Interviewer: The target is an AraC family transcriptional regulator from Bacillota, with this sequence: MDKFLFINVMITFIETRIKRKIDYDELVYETGFSLPYIRELFQCQMNKSLYRYILERKIANAAFECRYTDRSLLSIGMSYGFNNADAFTRAFKRIVGTTPSELRKMDITIRRTKLCAGVYGIELFILNDKTMKGKGKNEE

The starting minibinder is: MSFIQVIEILVRIFVRAANDDLDDEEVDEVMSYMVEVLVEYPKQNRDGRLEEEGREFVESLVDDDEYADNLEVFTEFRDRFLEELDD

All structures and outcomes here are computed predictions, untested by experiment.

What does R16->Q do in the binder's first helix?

Designer: It ranks about the same, so the starting design remains the parent. Arginine forms salt bridges with target E26 and E30 but sits near the positive target R17. Glutamine hydrogen-bonds to R17 instead, which may offset the lost bridges.

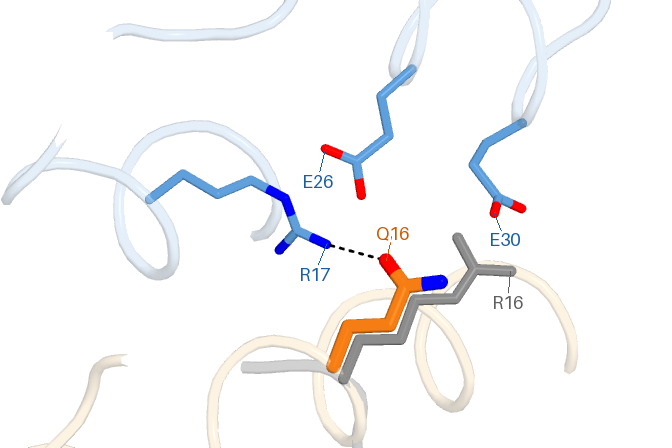
R16->Q near target R17, E26 and E30, with the old side chain gray, the new one orange and target residues blue. Only one of the repeated predictions is pictured each time, with dashes for its possible hydrogen bonds; the text counts only contacts that most of the models share.

Interviewer: And Y33->D, in the second helix?

Designer: That design is predicted to bind more weakly. Tyrosine hydrogen-bonds to target N8 and lies against I11, L115, C116 and A117. Aspartate touches target G118 and V119 instead, and a new salt bridge from binder E36 to target K114 apparently cannot compensate.

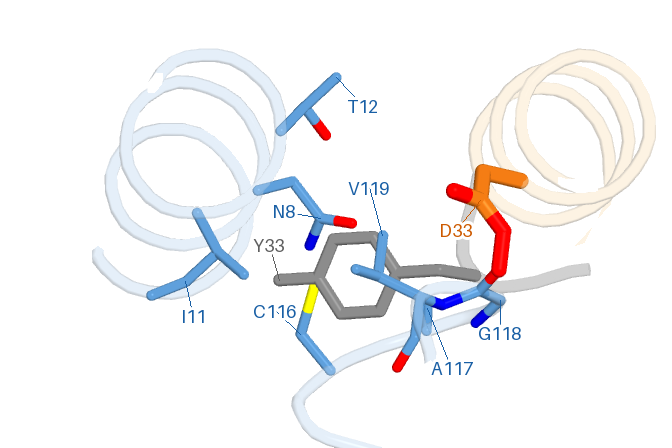
Y33->D with target N8, I11, A117, G118 and V119.

Interviewer: What about I13->E, in the first helix?

Designer: It ranks worse. Isoleucine rests on target T12 and F13. Glutamate gives that up, pairing with target R17 but approaching the negative E26 and E30. Lost packing and repulsion probably both contribute.

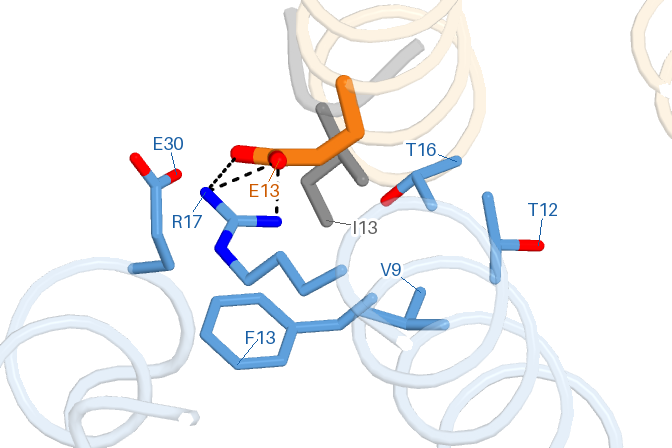
I13->E with target T12, F13, R17 and E30.

Interviewer: How does E29->N fare, in the second helix?

Designer: It is predicted to be harmless, but isn't kept. A salt bridge with target R112 gives way to packing against target L115 and a hydrogen bond to its backbone, seemingly an even trade.

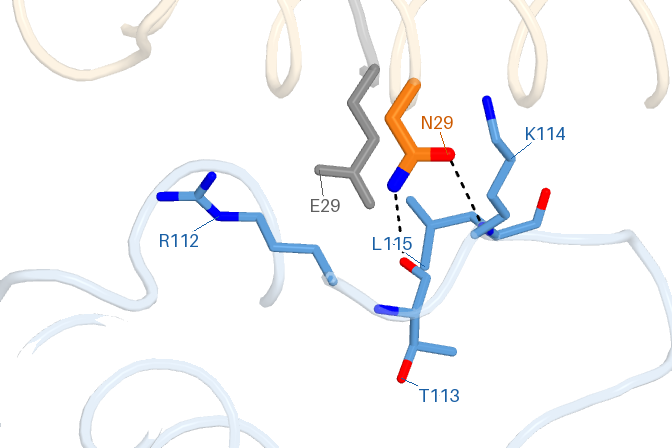
E29->N beside target R112 through L115.

Interviewer: And E29->W?

Designer: A predicted loss. Tryptophan only grazes target R112, so it appears to surrender the salt bridge without replacing it.

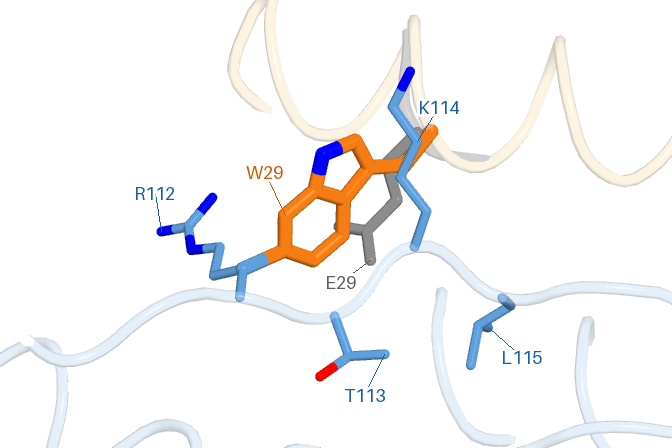
E29->W beside target R112 through L115.

Interviewer: What about E29->D?

Designer: The ranking holds steady, and the parent stays. Aspartate touches target K114 and L115 and, like asparagine, hydrogen-bonds to the L115 backbone. This suggests the salt bridge is dispensable when another contact takes its place.

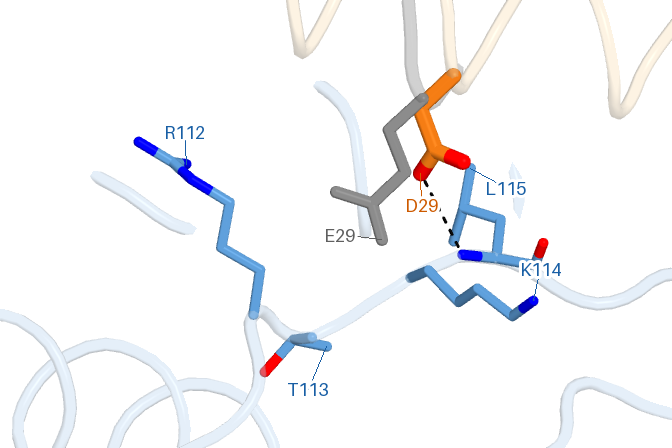
E29->D beside target R112 through L115.

Interviewer: What happens with L22->F, in the loop between these helices?

Designer: It is expected to reduce affinity. Both side chains lean on target T16, so the contacts don't explain the loss.

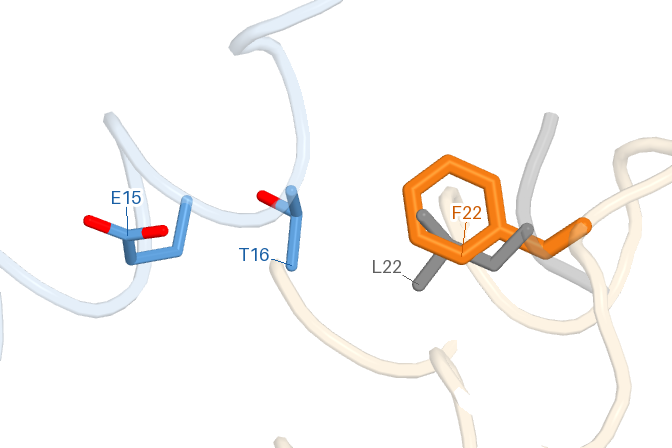
L22->F near target E15 and T16.

Interviewer: Back in the first helix, what does R16->W do?

Designer: It ranks worse. Arginine's salt bridges to target E26 and E30 are unavailable to tryptophan, but glutamine is tolerated without them. Bulk may be the problem, though the modelled arrangement is too uncertain to say.

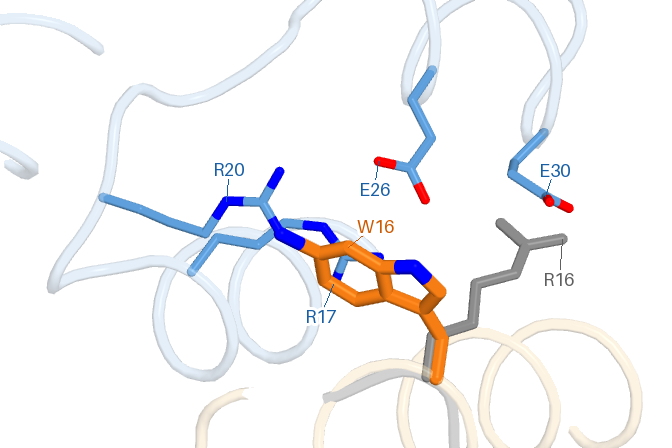
R16->W with target R17, R20, E26 and E30.

Interviewer: And M1->V, at the binder's amino terminus?

Designer: That is predicted to be neutral and isn't adopted. Either residue touches the target's own M1, so the shorter side chain seems sufficient.

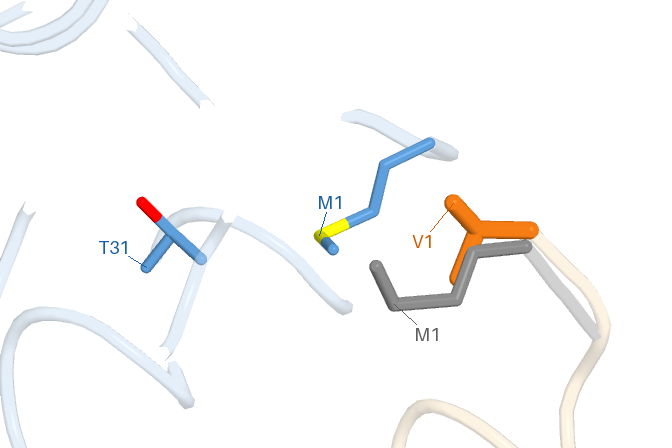
M1->V near target M1 and T31.

Interviewer: How does L10->M fare, in the first helix?

Designer: It is predicted to bind much more tightly and becomes the parent. Leucine contacts target V9 and T12, whereas methionine lies against N8 and V9. Binder M1, V6 and I13 gain contacts with target F6, V9 and E30, respectively, although binder R16 loses its bridge to target E26. The flexible, unbranched side chain may let the whole helix settle more snugly.

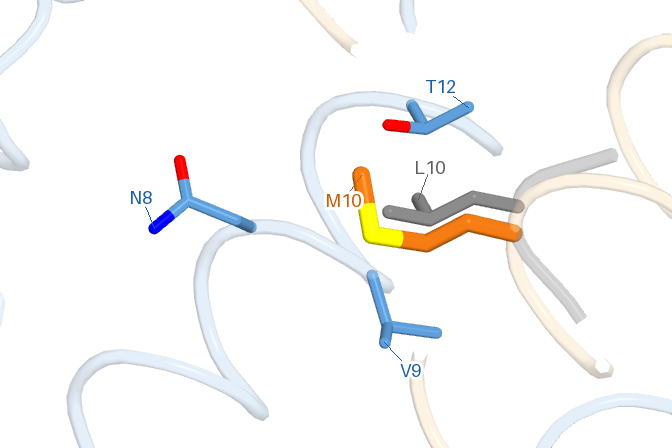
L10->M with target N8, V9 and T12.

Interviewer: On that parent, what does Y33->V do?

Designer: It ranks about level, so tyrosine stays. Valine loses the hydrogen bond and some reach but still touches target N8 and L115. Given the earlier loss with aspartate, nonpolar packing here may matter more than the hydrogen bond.

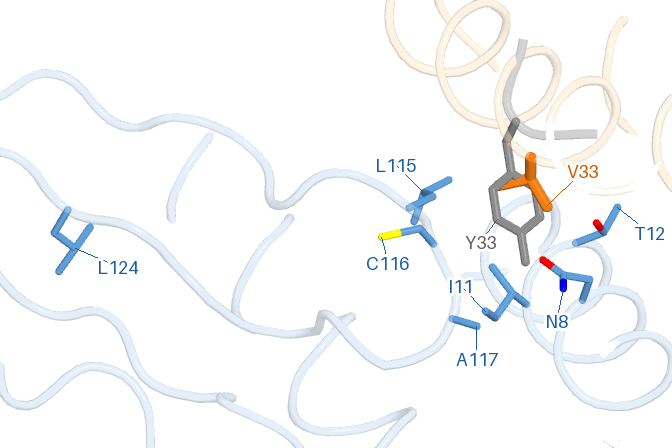
Y33->V with target N8, I11, L115, C116 and A117.

Interviewer: And Y41->T, further along the second helix?

Designer: Predicted binding hardly moves. Tyrosine's hydrogen bond to target D2 disappears, while threonine preserves the contact with target L5. The parent is unchanged.

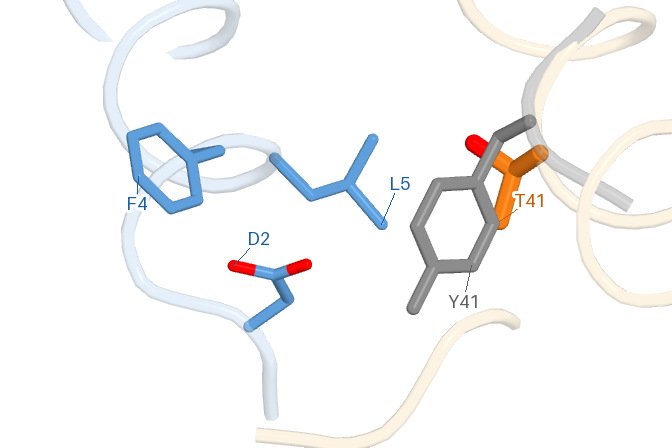
Y41->T near target D2, F4 and L5.

Interviewer: What about Y41->F?

Designer: It too is predicted to be harmless, and isn't kept. Without the hydroxyl, the ring cannot hydrogen-bond to target D2, and it rests on target M1 and L5. Every residue tried here touches L5, which may be all this position needs.

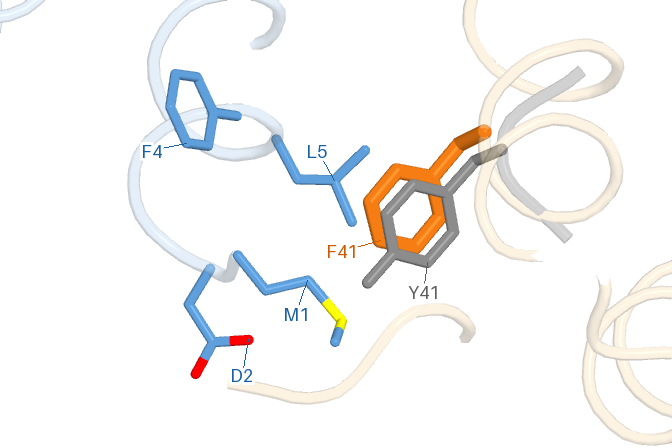
Y41->F near target M1, D2, F4 and L5.

Interviewer: What comes of D21->E, in the connecting loop?

Designer: There is no appreciable shift in rank, so aspartate remains. The longer glutamate keeps the salt bridge with target R20 and adds packing against it, apparently to little effect.

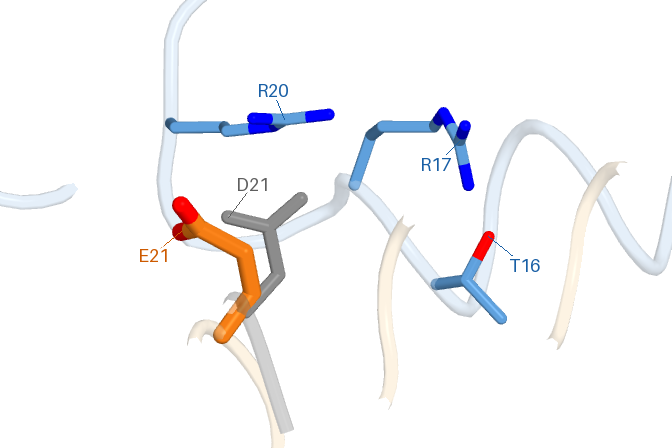
D21->E with target T16, R17 and R20.

Interviewer: And E25->Q, early in the second helix?

Designer: It ranks alongside the parent and is left behind. Glutamate has no stable partner on the target, and glutamine merely brushes target R112, so this charge probably contributes little.

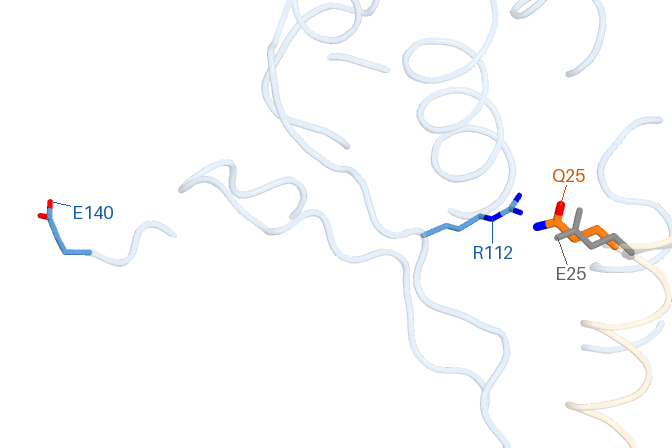
E25->Q with target R112 and E140.

Interviewer: How does the round with I13->V go?

Designer: It brings a predicted gain, and the new parent carries it along with L10->M. Valine retains isoleucine's packing against target T12, F13 and E30, and the backbone hydrogen bond to target R17. Binder V6 now reaches target F6, binder A17 meets target R17, and binder R12 hydrogen-bonds to the target E30 backbone, while binder V30 leaves target T16. Trimming the side chain while keeping it nonpolar may let the first helix sit closer.

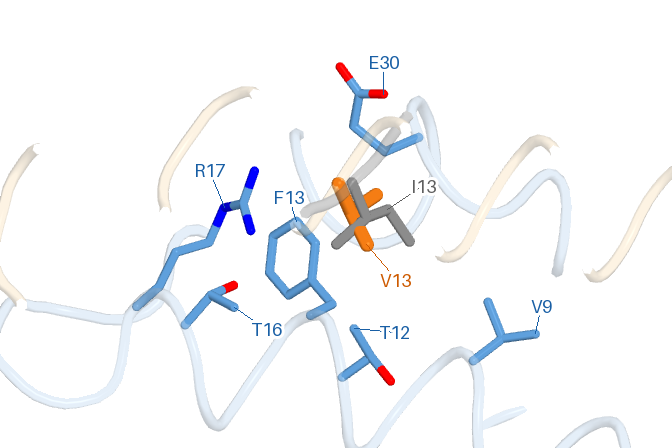
I13->V with target T12, F13, R17 and E30.

Interviewer: Next door, what does F14->L do?

Designer: It is predicted to be harmful. Phenylalanine presses against target T16, which leucine scarcely reaches. Binder V6, I9 and V13 also lose contacts with target F6, V9 and E30, respectively, although the second helix gains some. The ring may help position the first helix.

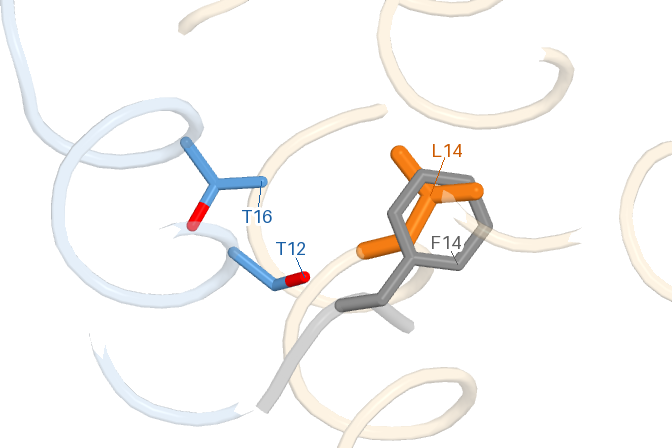
F14->L near target T12 and T16.

Interviewer: And D20->N, in the loop?

Designer: Affinity is expected to stay about the same, and the parent stands. Aspartate makes no lasting target contact and asparagine only skims target R20, suggesting a peripheral position.

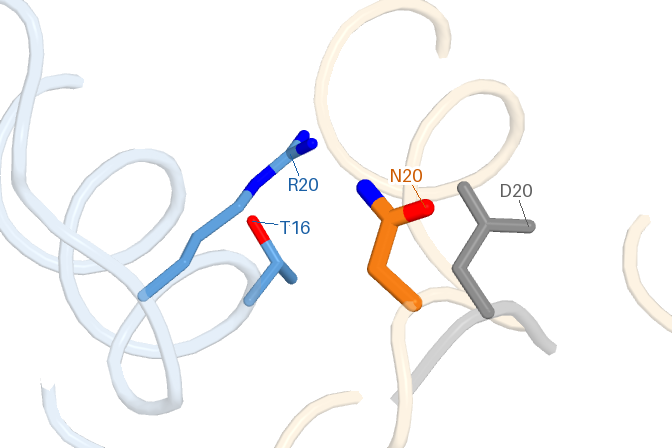
D20->N near target T16 and R20.

Interviewer: What about V6->A, in the first helix?

Designer: It ranks much like the parent and isn't carried forward. Valine touches target L5, F6 and V9, while alanine reaches only L5. Binder M1 picks up contacts with target L5 and V9, perhaps making up the difference.

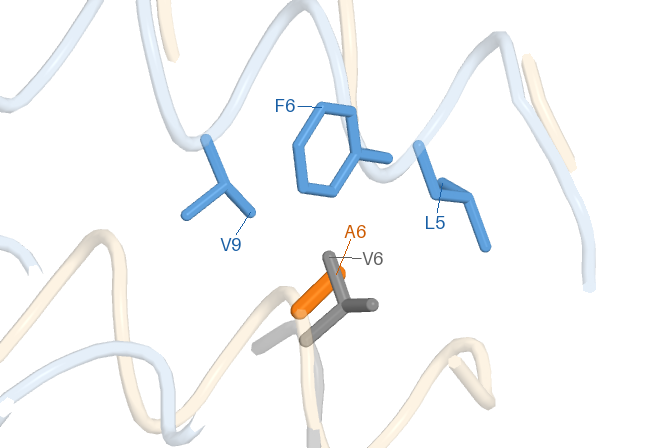
V6->A with target L5, F6 and V9.

Interviewer: Which design ranks best overall?

Designer: The one carrying L10->M/I13->V. It ranks far better than the start, and its interface is predicted with confidence. Its sequence is: MSFIQVIEIMVRVFVRAANDDLDDEEVDEVMSYMVEVLVEYPKQNRDGRLEEEGREFVESLVDDDEYADNLEVFTEFRDRFLEELDD

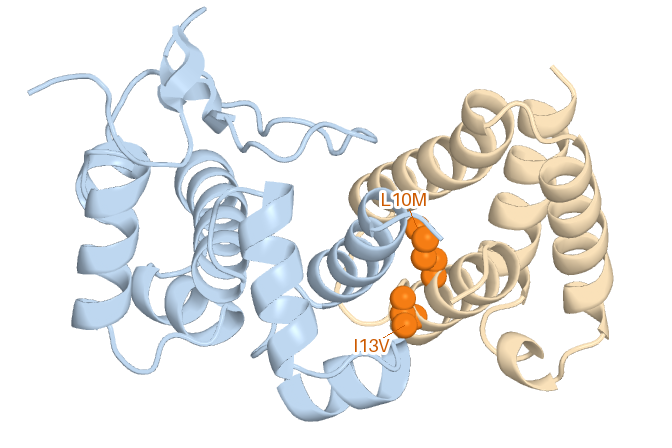
The whole final complex, with the target pale blue, the binder pale orange and the L10->M/I13->V side chains as orange spheres.

Interviewer: So what does this target want from a binder?

Designer: The predictions favor closely fitted nonpolar side chains along the target helix from L5 to T16. On the binder's first helix, that means flexible methionine at 10 against target N8 and V9, compact valine at 13 against target T12 and F13, and phenylalanine at 14 against target T16. Leucine at binder position 22 also meets T16, and binder position 33 suits tyrosine or valine, packed against target N8 and L115.

Polar contacts surround that core. Binder R12 and R16 pair with target E30, and binder E26 with target K19, although glutamine also serves at 16. Binder position 29 favors a polar side chain that can reach target R112 or the L115 backbone. Binder positions 1, 6, 20, 21, 25 and 41 tolerate the changes tried.

The predictions argue against acidic residues at binder positions 13 and 33, tryptophan at 16 or 29, phenylalanine at 22, and trading the ring at 14 for leucine.